The target is the molybdopterin synthase sulfur carrier subunit from Basidiomycota.

Target sequence: MSRPTITVLYFASASTATGLTTETVPIPESGQTLSELATILTARHPNASNLKEILDSSQWSVDCEMIDEPEKLVLKGGEEVAVICPVSGG

Starting nanobody, numbered sequentially along its chain: EVQLVESGGGLVQPGRSLTLSCAASGSSSEFLPMGWYRQAPGKQRELVAAIMVSGTKYADSVKGRFTISRDNAKNSIYLQMNSLRPEDTALYYCARIDFENFFRYYWGQGTQVTVSS

The predicted pose of the binder on its target:
């Protein structure tokens, strides 16, 4: 049986770090807590040495909705997750 | 500033069809998600259909009956609503998401759809 997947959108520094604008990411059938996604994405891109710092400072949207409490949201498959980089002084 | 204008709502009988339109104006980034949401009296606003980067998404309650589409030349999206039911009665909002300057929702004013005999 195939694992469920999500689509991750990268913008700004996250896109530069990964070299991607989008990525399909498999997740466990039991679900994936959104707050843990940064660790998973970092592991998928070992050559992007600053990706963890970028993701740790970023916020997240899921299916066109900003997520205030990523530790409480469980991804189940089929979601579109956007990495929202902070707006830092220009 | 981005502005969204919905149209096409009205009163229709069950089983009939309507097409909603949403025209976007102002500066925008290509490839931003857009979609339709609805809010019935006493209920929370819910997603109906969205055109996302990864594809389209539909609420389970409208799958097979509603179709979302986009006309990039007109900077517009549409919602074709077939086989309308009384449960589809709601104020329908167009929305656009901007990721470029931090996350921002842009909402239209809403267009009323009433399905009643």
């Amino acid at each position: 049986m195939s694992r469920p997947t999500i689509t991750v959108l990268y913008f700004a520094s996250a896109s530069t770090a990964t070299g991607l604008t989008t990525e399909t990411v498999p997740i466990p059938e039991s679900g994936q807590t959104l707050s843990e996604l940064a660790t998973i994405l970092t592991a998928r891109h070992p050559n992007a040495s600053n990706l963890k710092e970028i993701l740790d400072s970023s916020q997240w949207s899921v299916d066109c909705e900003m997520i205030d409490e990523p530790e409480k949201l469980v991804l189940k498959g089929g979601e579109e997750v956007a990495v929202i980089c902070p707006v830092s002084g220009g | 500033e981005v502005q969204l204008v919905e149209s096409g709502g009205g009163l229709v009988q069950p089983g009939r069809s309507l097409t909603l339109s949403c025209a976007a104006s102002g500066s925008s980034s290509e490839f931003l998600p857009m979609g339709w949401y609805r809010q019935a009296p006493g209920k929370q606003r819910e997603l109906v259909a969205a055109i996302m980067v990864s594809g389209t998404k539909y609420a389970d309650s409208v799958k097979g009956r509603f179709t979302i589409s986009r006309d990039n030349a007109k900077n517009s999206i549409y919602l074709q609503m077939n086989s309308l039911r009384p449960e589809d009665t709601a104020l329908y909002y167009c929305a656009r998401i901007d990721f470029e300057n931090f996350f921002r929702y842009y909402w239209g004013q809403g267009t009323q759809v009433t399905v009643s005999s």

All structures here are computed models, so every effect on binding is a prediction rather than a measurement.

## Round 1: Position 53

What happens when Val53 in the binder's CDR2 changes to Ile?

Predicted binding is essentially unchanged. Both residues rest against target Leu9 and make a backbone hydrogen bond to target Glu80, so the extra carbon appears to add little. The starting nanobody remains the parent sequence, the design on which the next substitutions are made.

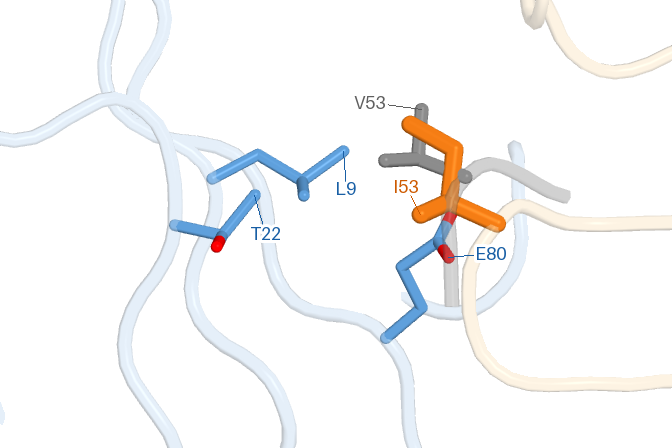
Val53 to Ile near target Leu9, Thr22 and Glu80, with the old side chain gray, the new one orange and target residues blue. Only one of the repeated predictions is pictured each time, with dashes for its possible hydrogen bonds; only those that persist from model to model count as bonds in the text.

## Round 2: Position 52

Does Met52 to Arg, also in CDR2, alter predicted binding?

The predicted effect is neutral, and the parent sequence stays. Methionine touches target Asp63, Cys64 and Glu80. Arginine keeps the Glu80 contact, forms a salt bridge with Asp63 and hydrogen-bonds to the backbone of target Gly78, but leaves Cys64. The polar gains may be offset by lost packing.

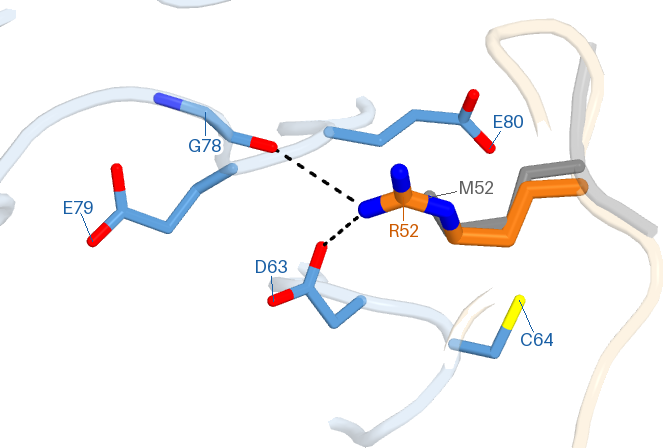
Met52 to Arg beside target Asp63, Cys64, Gly78 and Glu80.

## Round 3: Position 105

How does the binder fare with Tyr105 to Lys in CDR3?

Predicted binding is improved. Lysine preserves tyrosine's hydrogen bond to the backbone of target Cys64 and adds a salt bridge to target Glu65, which also gains a hydrogen bond from binder framework residue Tyr37. A positive charge seems to suit this acidic spot, and Lys105 enters the parent sequence.

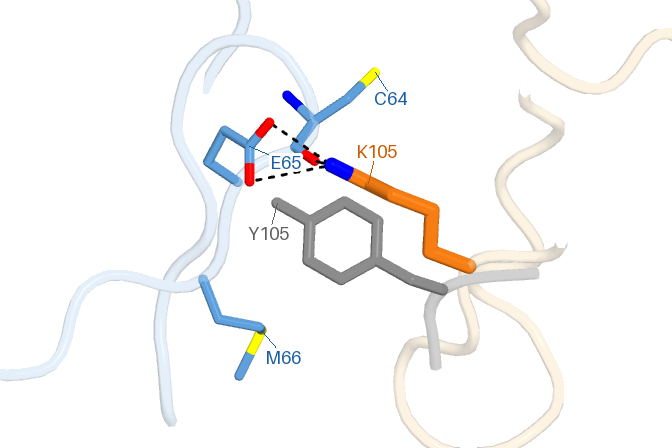
Tyr105 to Lys with target Cys64, Glu65 and Met66.

## Round 4: Positions 33, 54 and 102

What follows from Pro33 to Thr, Ser54 to Phe and Phe102 to Asn, one substitution in each CDR?

The variant ranks far worse and is dropped. It cannot be placed reliably on the target, so only the old contacts offer clues. Pro33 touches target Cys64, Ser54 hydrogen-bonds to target Glu80, and Phe102 lies against target Gln59, Ile84, Pro86 and Val87. Disturbing any of these could contribute.

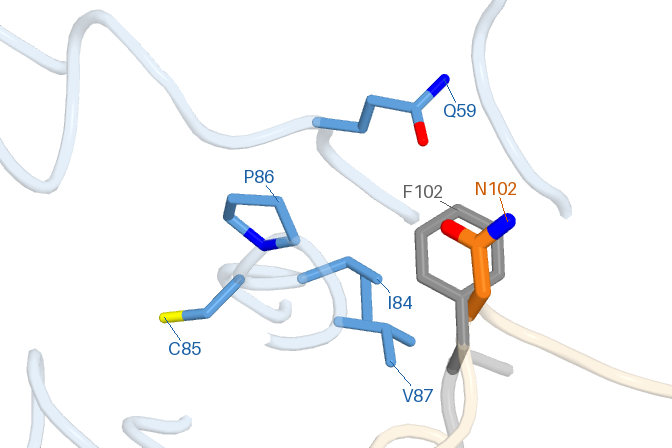
Phe102 to Asn near target Gln59, Ile84, Pro86 and Val87.

## Round 5: Position 52

What does Met52 to Phe do on its own in CDR2?

It is predicted to weaken binding greatly, and the parent sequence keeps methionine. No dependable model of the complex emerges. A rigid ring may fit poorly among target Asp63, Cys64 and Glu80, in a region that accommodates the flexible chains of methionine and arginine.

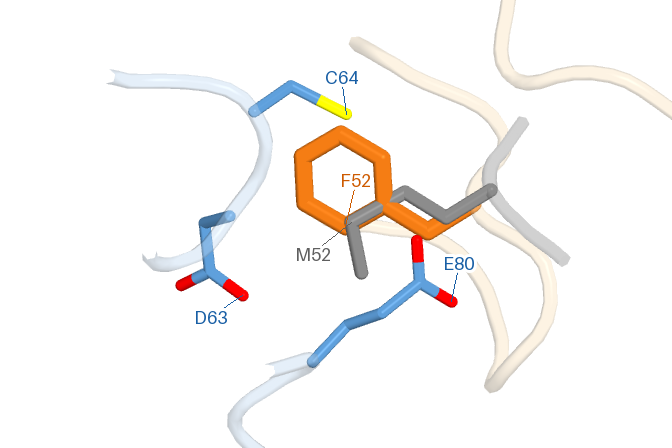
Met52 to Phe among target Asp63, Cys64 and Glu80.

## Round 6: Position 56

Does Thr56 to Ile in CDR2 make a difference?

The predicted effect is positive, so Ile56 is carried forward. Neither residue is in steady contact with the target, and the only change elsewhere is that binder Phe102 leaves target Ile84. The contacts do not explain this gain.

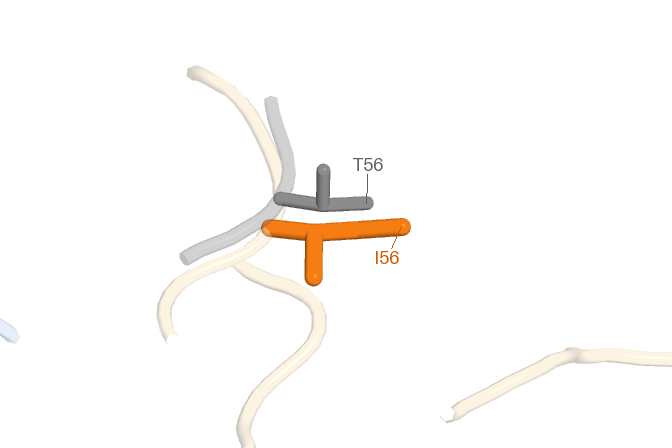
Thr56 to Ile, with no target residue near enough to draw.

## Round 7: Positions 53, 100 and 103

How does Val53 to Ile in CDR2 combine with Glu100 to Asp and Phe103 to Met in CDR3?

Predicted binding is reduced, and the set is left behind. Ile53 keeps valine's contacts, but the shorter Asp100 only grazes target Phe11. Met103 holds on to target Ser61, Cys64, Met66 and Ile84 while losing Glu65, and binder Phe99 loses target Ile84. Looser CDR3 packing is a plausible cause, though no single substitution can be blamed.

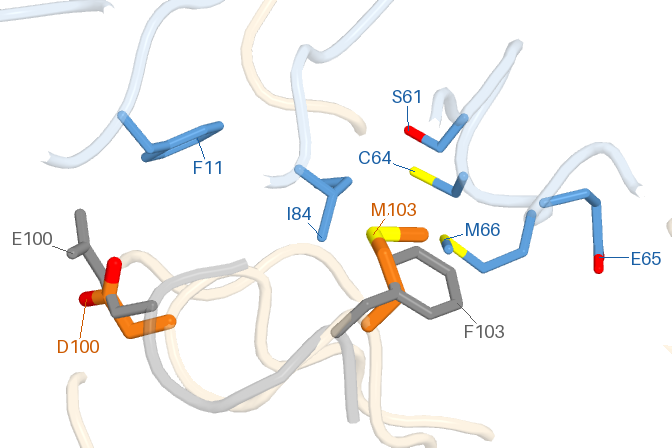
Phe103 to Met and Glu100 to Asp with target Phe11, Ser61, Cys64, Glu65, Met66 and Ile84.

## Round 8: Position 99

What is the effect of Phe99 to Ile in CDR3?

This substitution is expected to reduce affinity. Phenylalanine spans a hydrophobic patch made of target Leu9, Phe11, Ala82 and Ile84, whereas isoleucine reaches only Phe11. The contacts of binder Phe102 and Phe103 shift as well. Hydrophobicity alone seems insufficient without the ring's reach, and Phe99 stays.

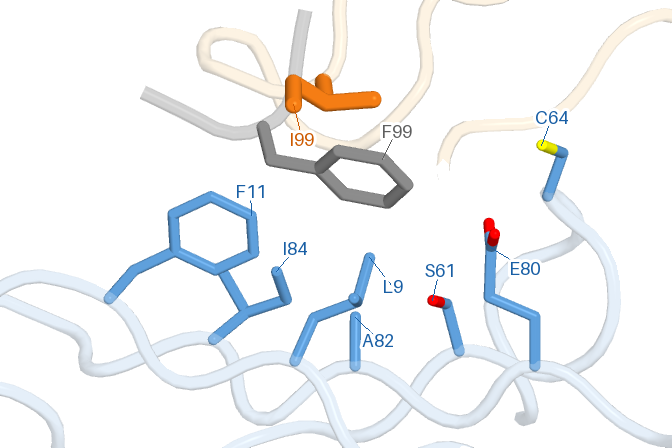
Phe99 to Ile facing target Leu9, Phe11, Ala82 and Ile84.

## Round 9: Positions 52, 54 and 103

Where does the design rank with Met52 to Val and Ser54 to Ala in CDR2, plus Phe103 to Tyr in CDR3?

It ranks much worse than the parent sequence, which is retained. The bound arrangement is uncertain, leaving several possible causes. Valine shortens the side chain that reaches target Asp63 and Cys64, alanine lacks the hydroxyl that bonds to target Glu80, and tyrosine adds a polar group to a ring that sits against target Met66 and Ile84.

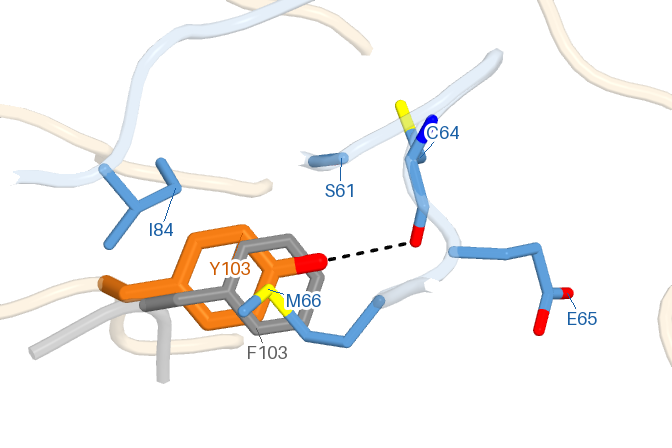
Phe103 to Tyr beside target Ser61, Cys64, Met66 and Ile84.

## Round 10: Position 54

How does the binder respond to Ser54 to Gly in CDR2?

Predicted binding is sharply reduced, so serine stays. Glycine retains the backbone hydrogen bond to target Glu80 but loses both the side-chain hydrogen bond to that residue and the contact with target Thr7. This suggests that serine's small side chain matters a great deal, although added loop flexibility could also play a part.

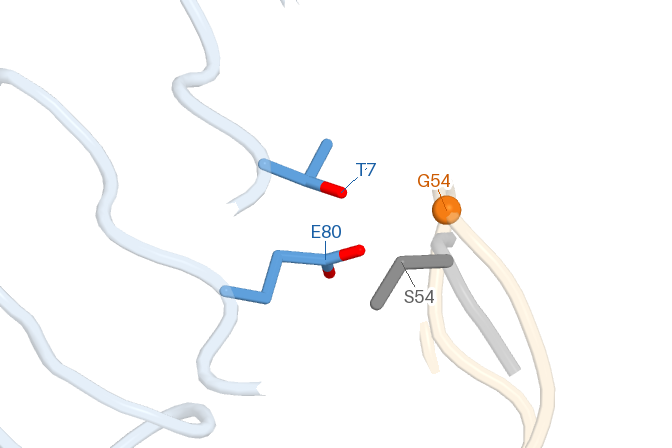
Ser54 to Gly next to target Thr7 and Glu80.

## Round 11: Positions 31, 52 and 53

What happens when Phe31 to Ile in CDR1 accompanies Met52 to Arg and Val53 to Ile in CDR2?

The combination is predicted to strengthen binding, and all three join the parent sequence. Arg52 again trades contact with target Cys64 for a salt bridge to Asp63 and a hydrogen bond to the Gly78 backbone. Ile53 meets target Leu9 and Glu80 as valine does, and position 31 has no lasting target contact before or after.

Both CDR2 substitutions are neutral when made singly in the starting design. The gain could therefore come from Ile31, from the combination, or from a background that now includes Ile56 and Lys105.

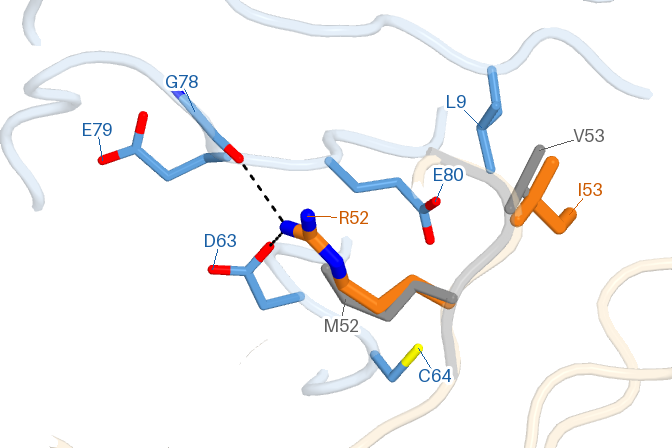
Met52 to Arg and Val53 to Ile with target Leu9, Asp63, Gly78 and Glu80.

## Round 12: Positions 53, 99 and 105

What comes of Ile53 to Lys in CDR2 together with Phe99 to Leu and Lys105 to Phe in CDR3?

The predicted effect is strongly negative, and none is kept. Without a trustworthy model of the complex, the reasons can only be inferred. Lys53 would bring a charge to target Leu9, Leu99 removes the ring from the patch around target Phe11, and Phe105 cannot form a salt bridge with target Glu65.

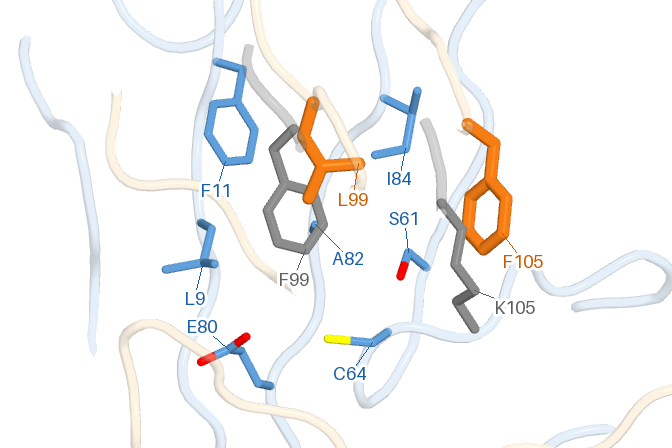
Phe99 to Leu and Lys105 to Phe, shown with target Leu9, Phe11, Cys64 and Ile84.

## Round 13: Positions 54, 99 and 102

How do Ser54 to Arg in CDR2 and Phe99 to Trp and Phe102 to His in CDR3 affect the design?

They are expected to reduce affinity substantially, so the parent sequence stands. The variant finds no convincing position on the target. Arginine may crowd serine's place by target Thr7 and Glu80, and tryptophan may be too large for the patch that Phe99 covers. Histidine replaces a ring that at this stage touches only target Cys85.

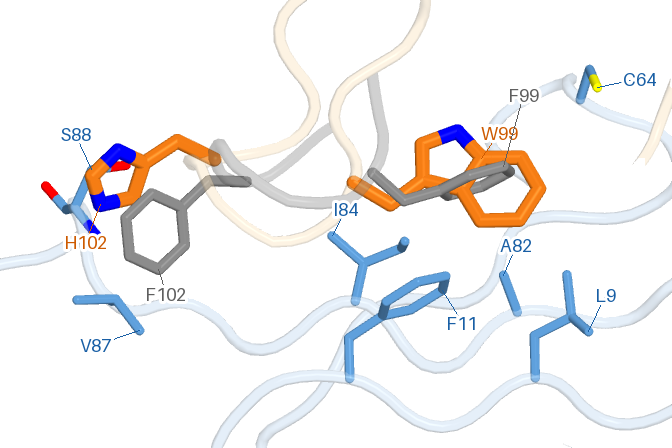
Phe99 to Trp and Phe102 to His near target Phe11, Ala82, Ile84 and Val87.

## Round 14: Positions 54, 57 and 97

What is the result of Ser54 to Tyr and Lys57 to Gln in CDR2, with Ile97 to Leu in CDR3?

Predicted binding is greatly reduced, and the variant is set aside. Its contacts cannot be read with confidence. Tyrosine is far bulkier than the serine beside target Glu80, neutral glutamine gives up lysine's salt bridge to target Asp63, and leucine reshapes a side chain that meets target Cys64. Their separate costs are unknown.

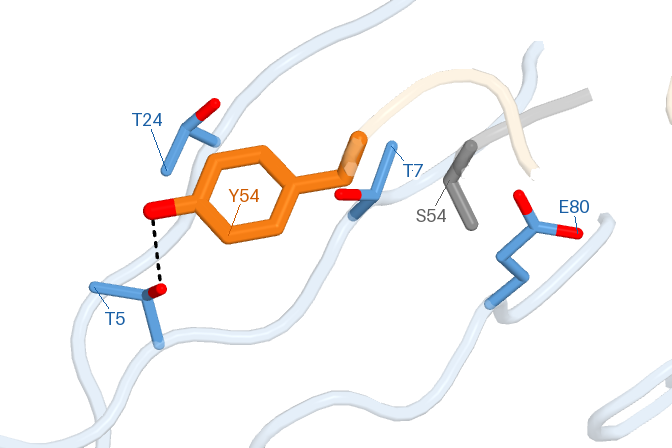
Ser54 to Tyr among target Thr5, Thr7, Thr24 and Glu80.

## Round 15: Positions 57, 102 and 105

Which way does the prediction move with Lys57 to His in CDR2, plus Phe102 to Leu and Lys105 to Leu in CDR3?

The design ranks far worse and is not carried forward. No well-defined binding mode appears. In the parent sequence, Lys57 pairs with target Asp63 and Lys105 with target Glu65, so removing both charges is a likely cost. Replacing Phe102, next to target Cys85, may also contribute.

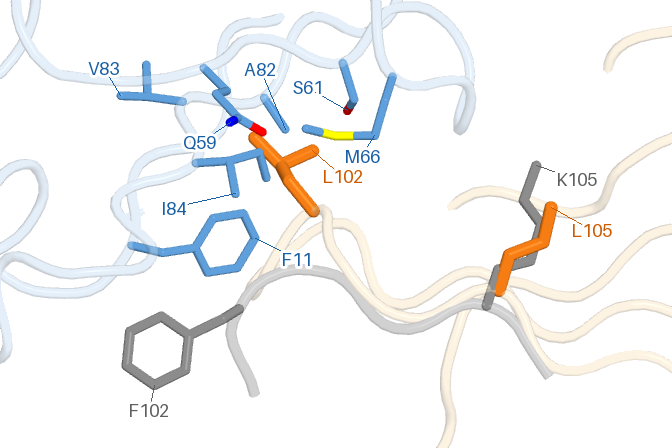
Lys105 to Leu and Phe102 to Leu, with the variant laid onto the earlier design's pose, near target Gln59, Ser61, Met66 and Ile84.

## Round 16: Positions 32, 100 and 102

What do Leu32 to Tyr in CDR1 and Glu100 to Asp and Phe102 to Gly in CDR3 do together?

They are expected to enhance affinity, and all become part of the parent sequence. Positions 32 and 100 make no consistent target contact in either design. Gly102 gives up the ring's contact with target Cys85 and only brushes Ile84 and Val87. The contacts do not account for the gain, but a large side chain at 102 appears unnecessary in this setting.

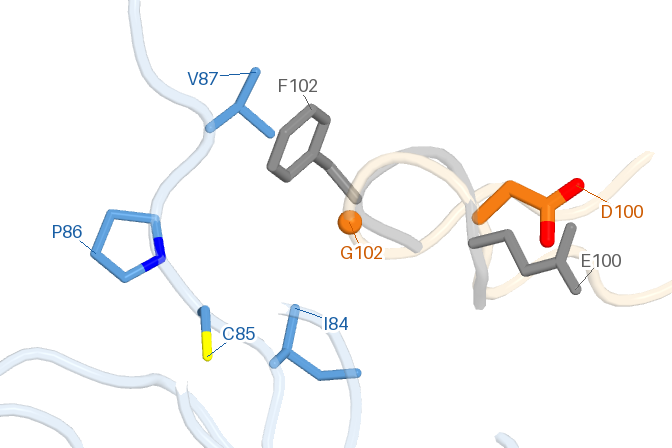
Phe102 to Gly and Glu100 to Asp, shown with target Ile84, Cys85, Pro86 and Val87.

## Round 17: Positions 33, 52 and 56

How does the binder fare with Pro33 to Ala in CDR1, plus Arg52 to Leu and Ile56 to Thr in CDR2?

The set is predicted to weaken binding markedly and is discarded. Alanine, like proline, only skims target Cys64. Leu52 lies against target Asp63, Cys64 and Glu80 but loses arginine's salt bridge and its hydrogen bond to target Gly78, although binder Lys57 now bonds to that backbone. Thr56 also undoes the favorable substitution of round 6, so both CDR2 changes are plausible causes.

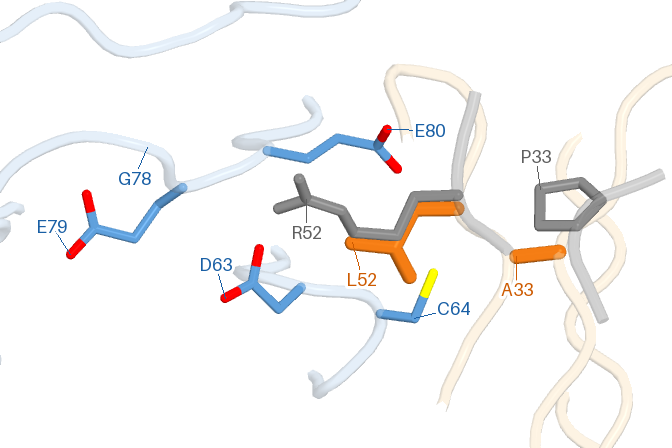
Arg52 to Leu and Pro33 to Ala beside target Asp63, Cys64, Gly78 and Glu80.

## Round 18: Positions 52, 54 and 99

What follows from Arg52 to Ser and Ser54 to Arg in CDR2, along with Phe99 to Tyr in CDR3?

The predicted effect is large and negative, leaving the parent sequence in place. The model cannot settle how this variant sits on the target. Ser52 cannot replace the salt bridge to target Asp63, Arg54 may be too long for the site by target Thr7, and Tyr99 would bring a hydroxyl to a hydrophobic patch.

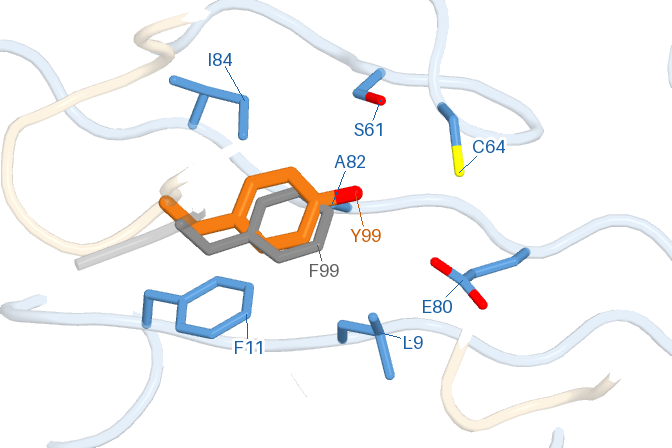
Phe99 to Tyr facing target Leu9, Phe11, Ala82 and Ile84.

## Round 19: Positions 53, 99 and 103

What happens with Ile53 to Leu in CDR2, plus Phe99 to Ile and Phe103 to Ile in CDR3?

Predicted binding is severely reduced, and none is adopted. Leu53 preserves the contacts with target Leu9 and Glu80. Ile99, however, reaches only target Phe11, and Ile103 gains target Glu65 but loses Ile84, so neither position now covers Ile84. Binder Tyr37 also loses its hydrogen bond to target Glu65. Losing the rings probably matters, in line with round 8.

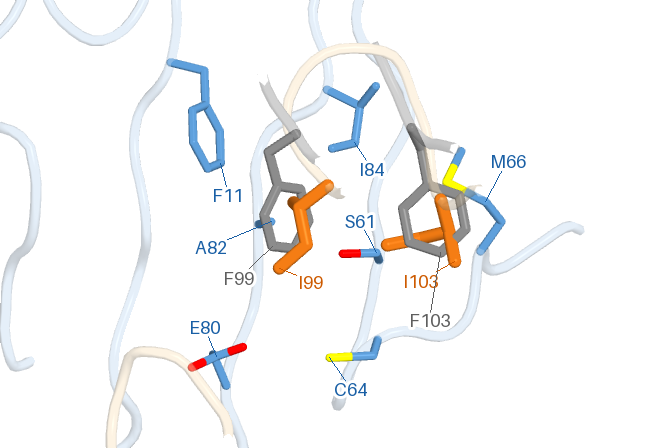
Phe103 to Ile and Phe99 to Ile with target Phe11, Ser61, Met66, Ala82 and Ile84.

## What this target wants from a binder

The best design overall comes from round 16. It ranks far better than the starting nanobody, and its interface is modeled with confidence. It carries Phe31 to Ile, Leu32 to Tyr, Met52 to Arg, Val53 to Ile, Thr56 to Ile, Glu100 to Asp, Phe102 to Gly and Tyr105 to Lys.

Final sequence: EVQLVESGGGLVQPGRSLTLSCAASGSSSEIYPMGWYRQAPGKQRELVAAIRISGIKYADSVKGRFTISRDNAKNSIYLQMNSLRPEDTALYYCARIDFDNGFRKYWGQGTQVTVSS

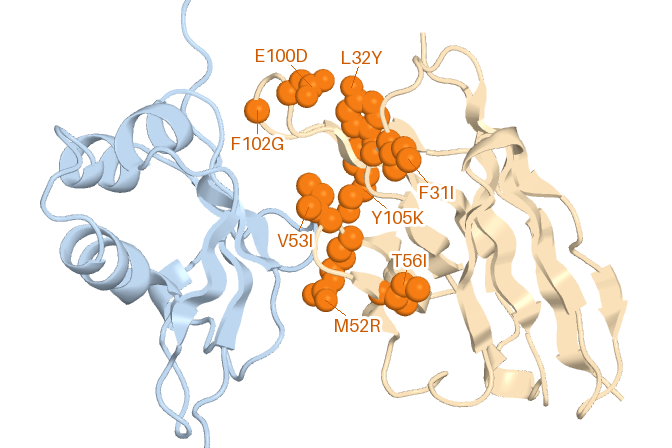
The whole final complex, with the target pale blue, the binder pale orange and side chains that differ from the start as orange spheres.

The predictions favor positive charges facing the target's acidic loop. Binder Arg52 and Lys57 pair with target Asp63, while Lys105 pairs with target Glu65, supported by a hydrogen bond from binder Tyr37. The evidence is clearest for Lys105, since methionine serves about as well as arginine at 52 in the starting design.

They also favor phenylalanine at binder positions 99 and 103, the first covering target Phe11, Ala82 and Ile84, and the second target Ser61, Cys64, Met66 and Ile84. Aliphatic side chains at binder positions 53 and 97 complete the packing against target Leu9 and Cys64, respectively. Position 54 does best with serine, whose small hydroxyl side chain bonds to target Glu80.

The predictions argue against a phenylalanine at binder position 52, glycine at 54 and isoleucine at 99, each unfavorable on its own. Less directly, the combined substitutions caution against bulk at 54, against replacing Phe103, and against removing the positive charges that face target Asp63 and Glu65.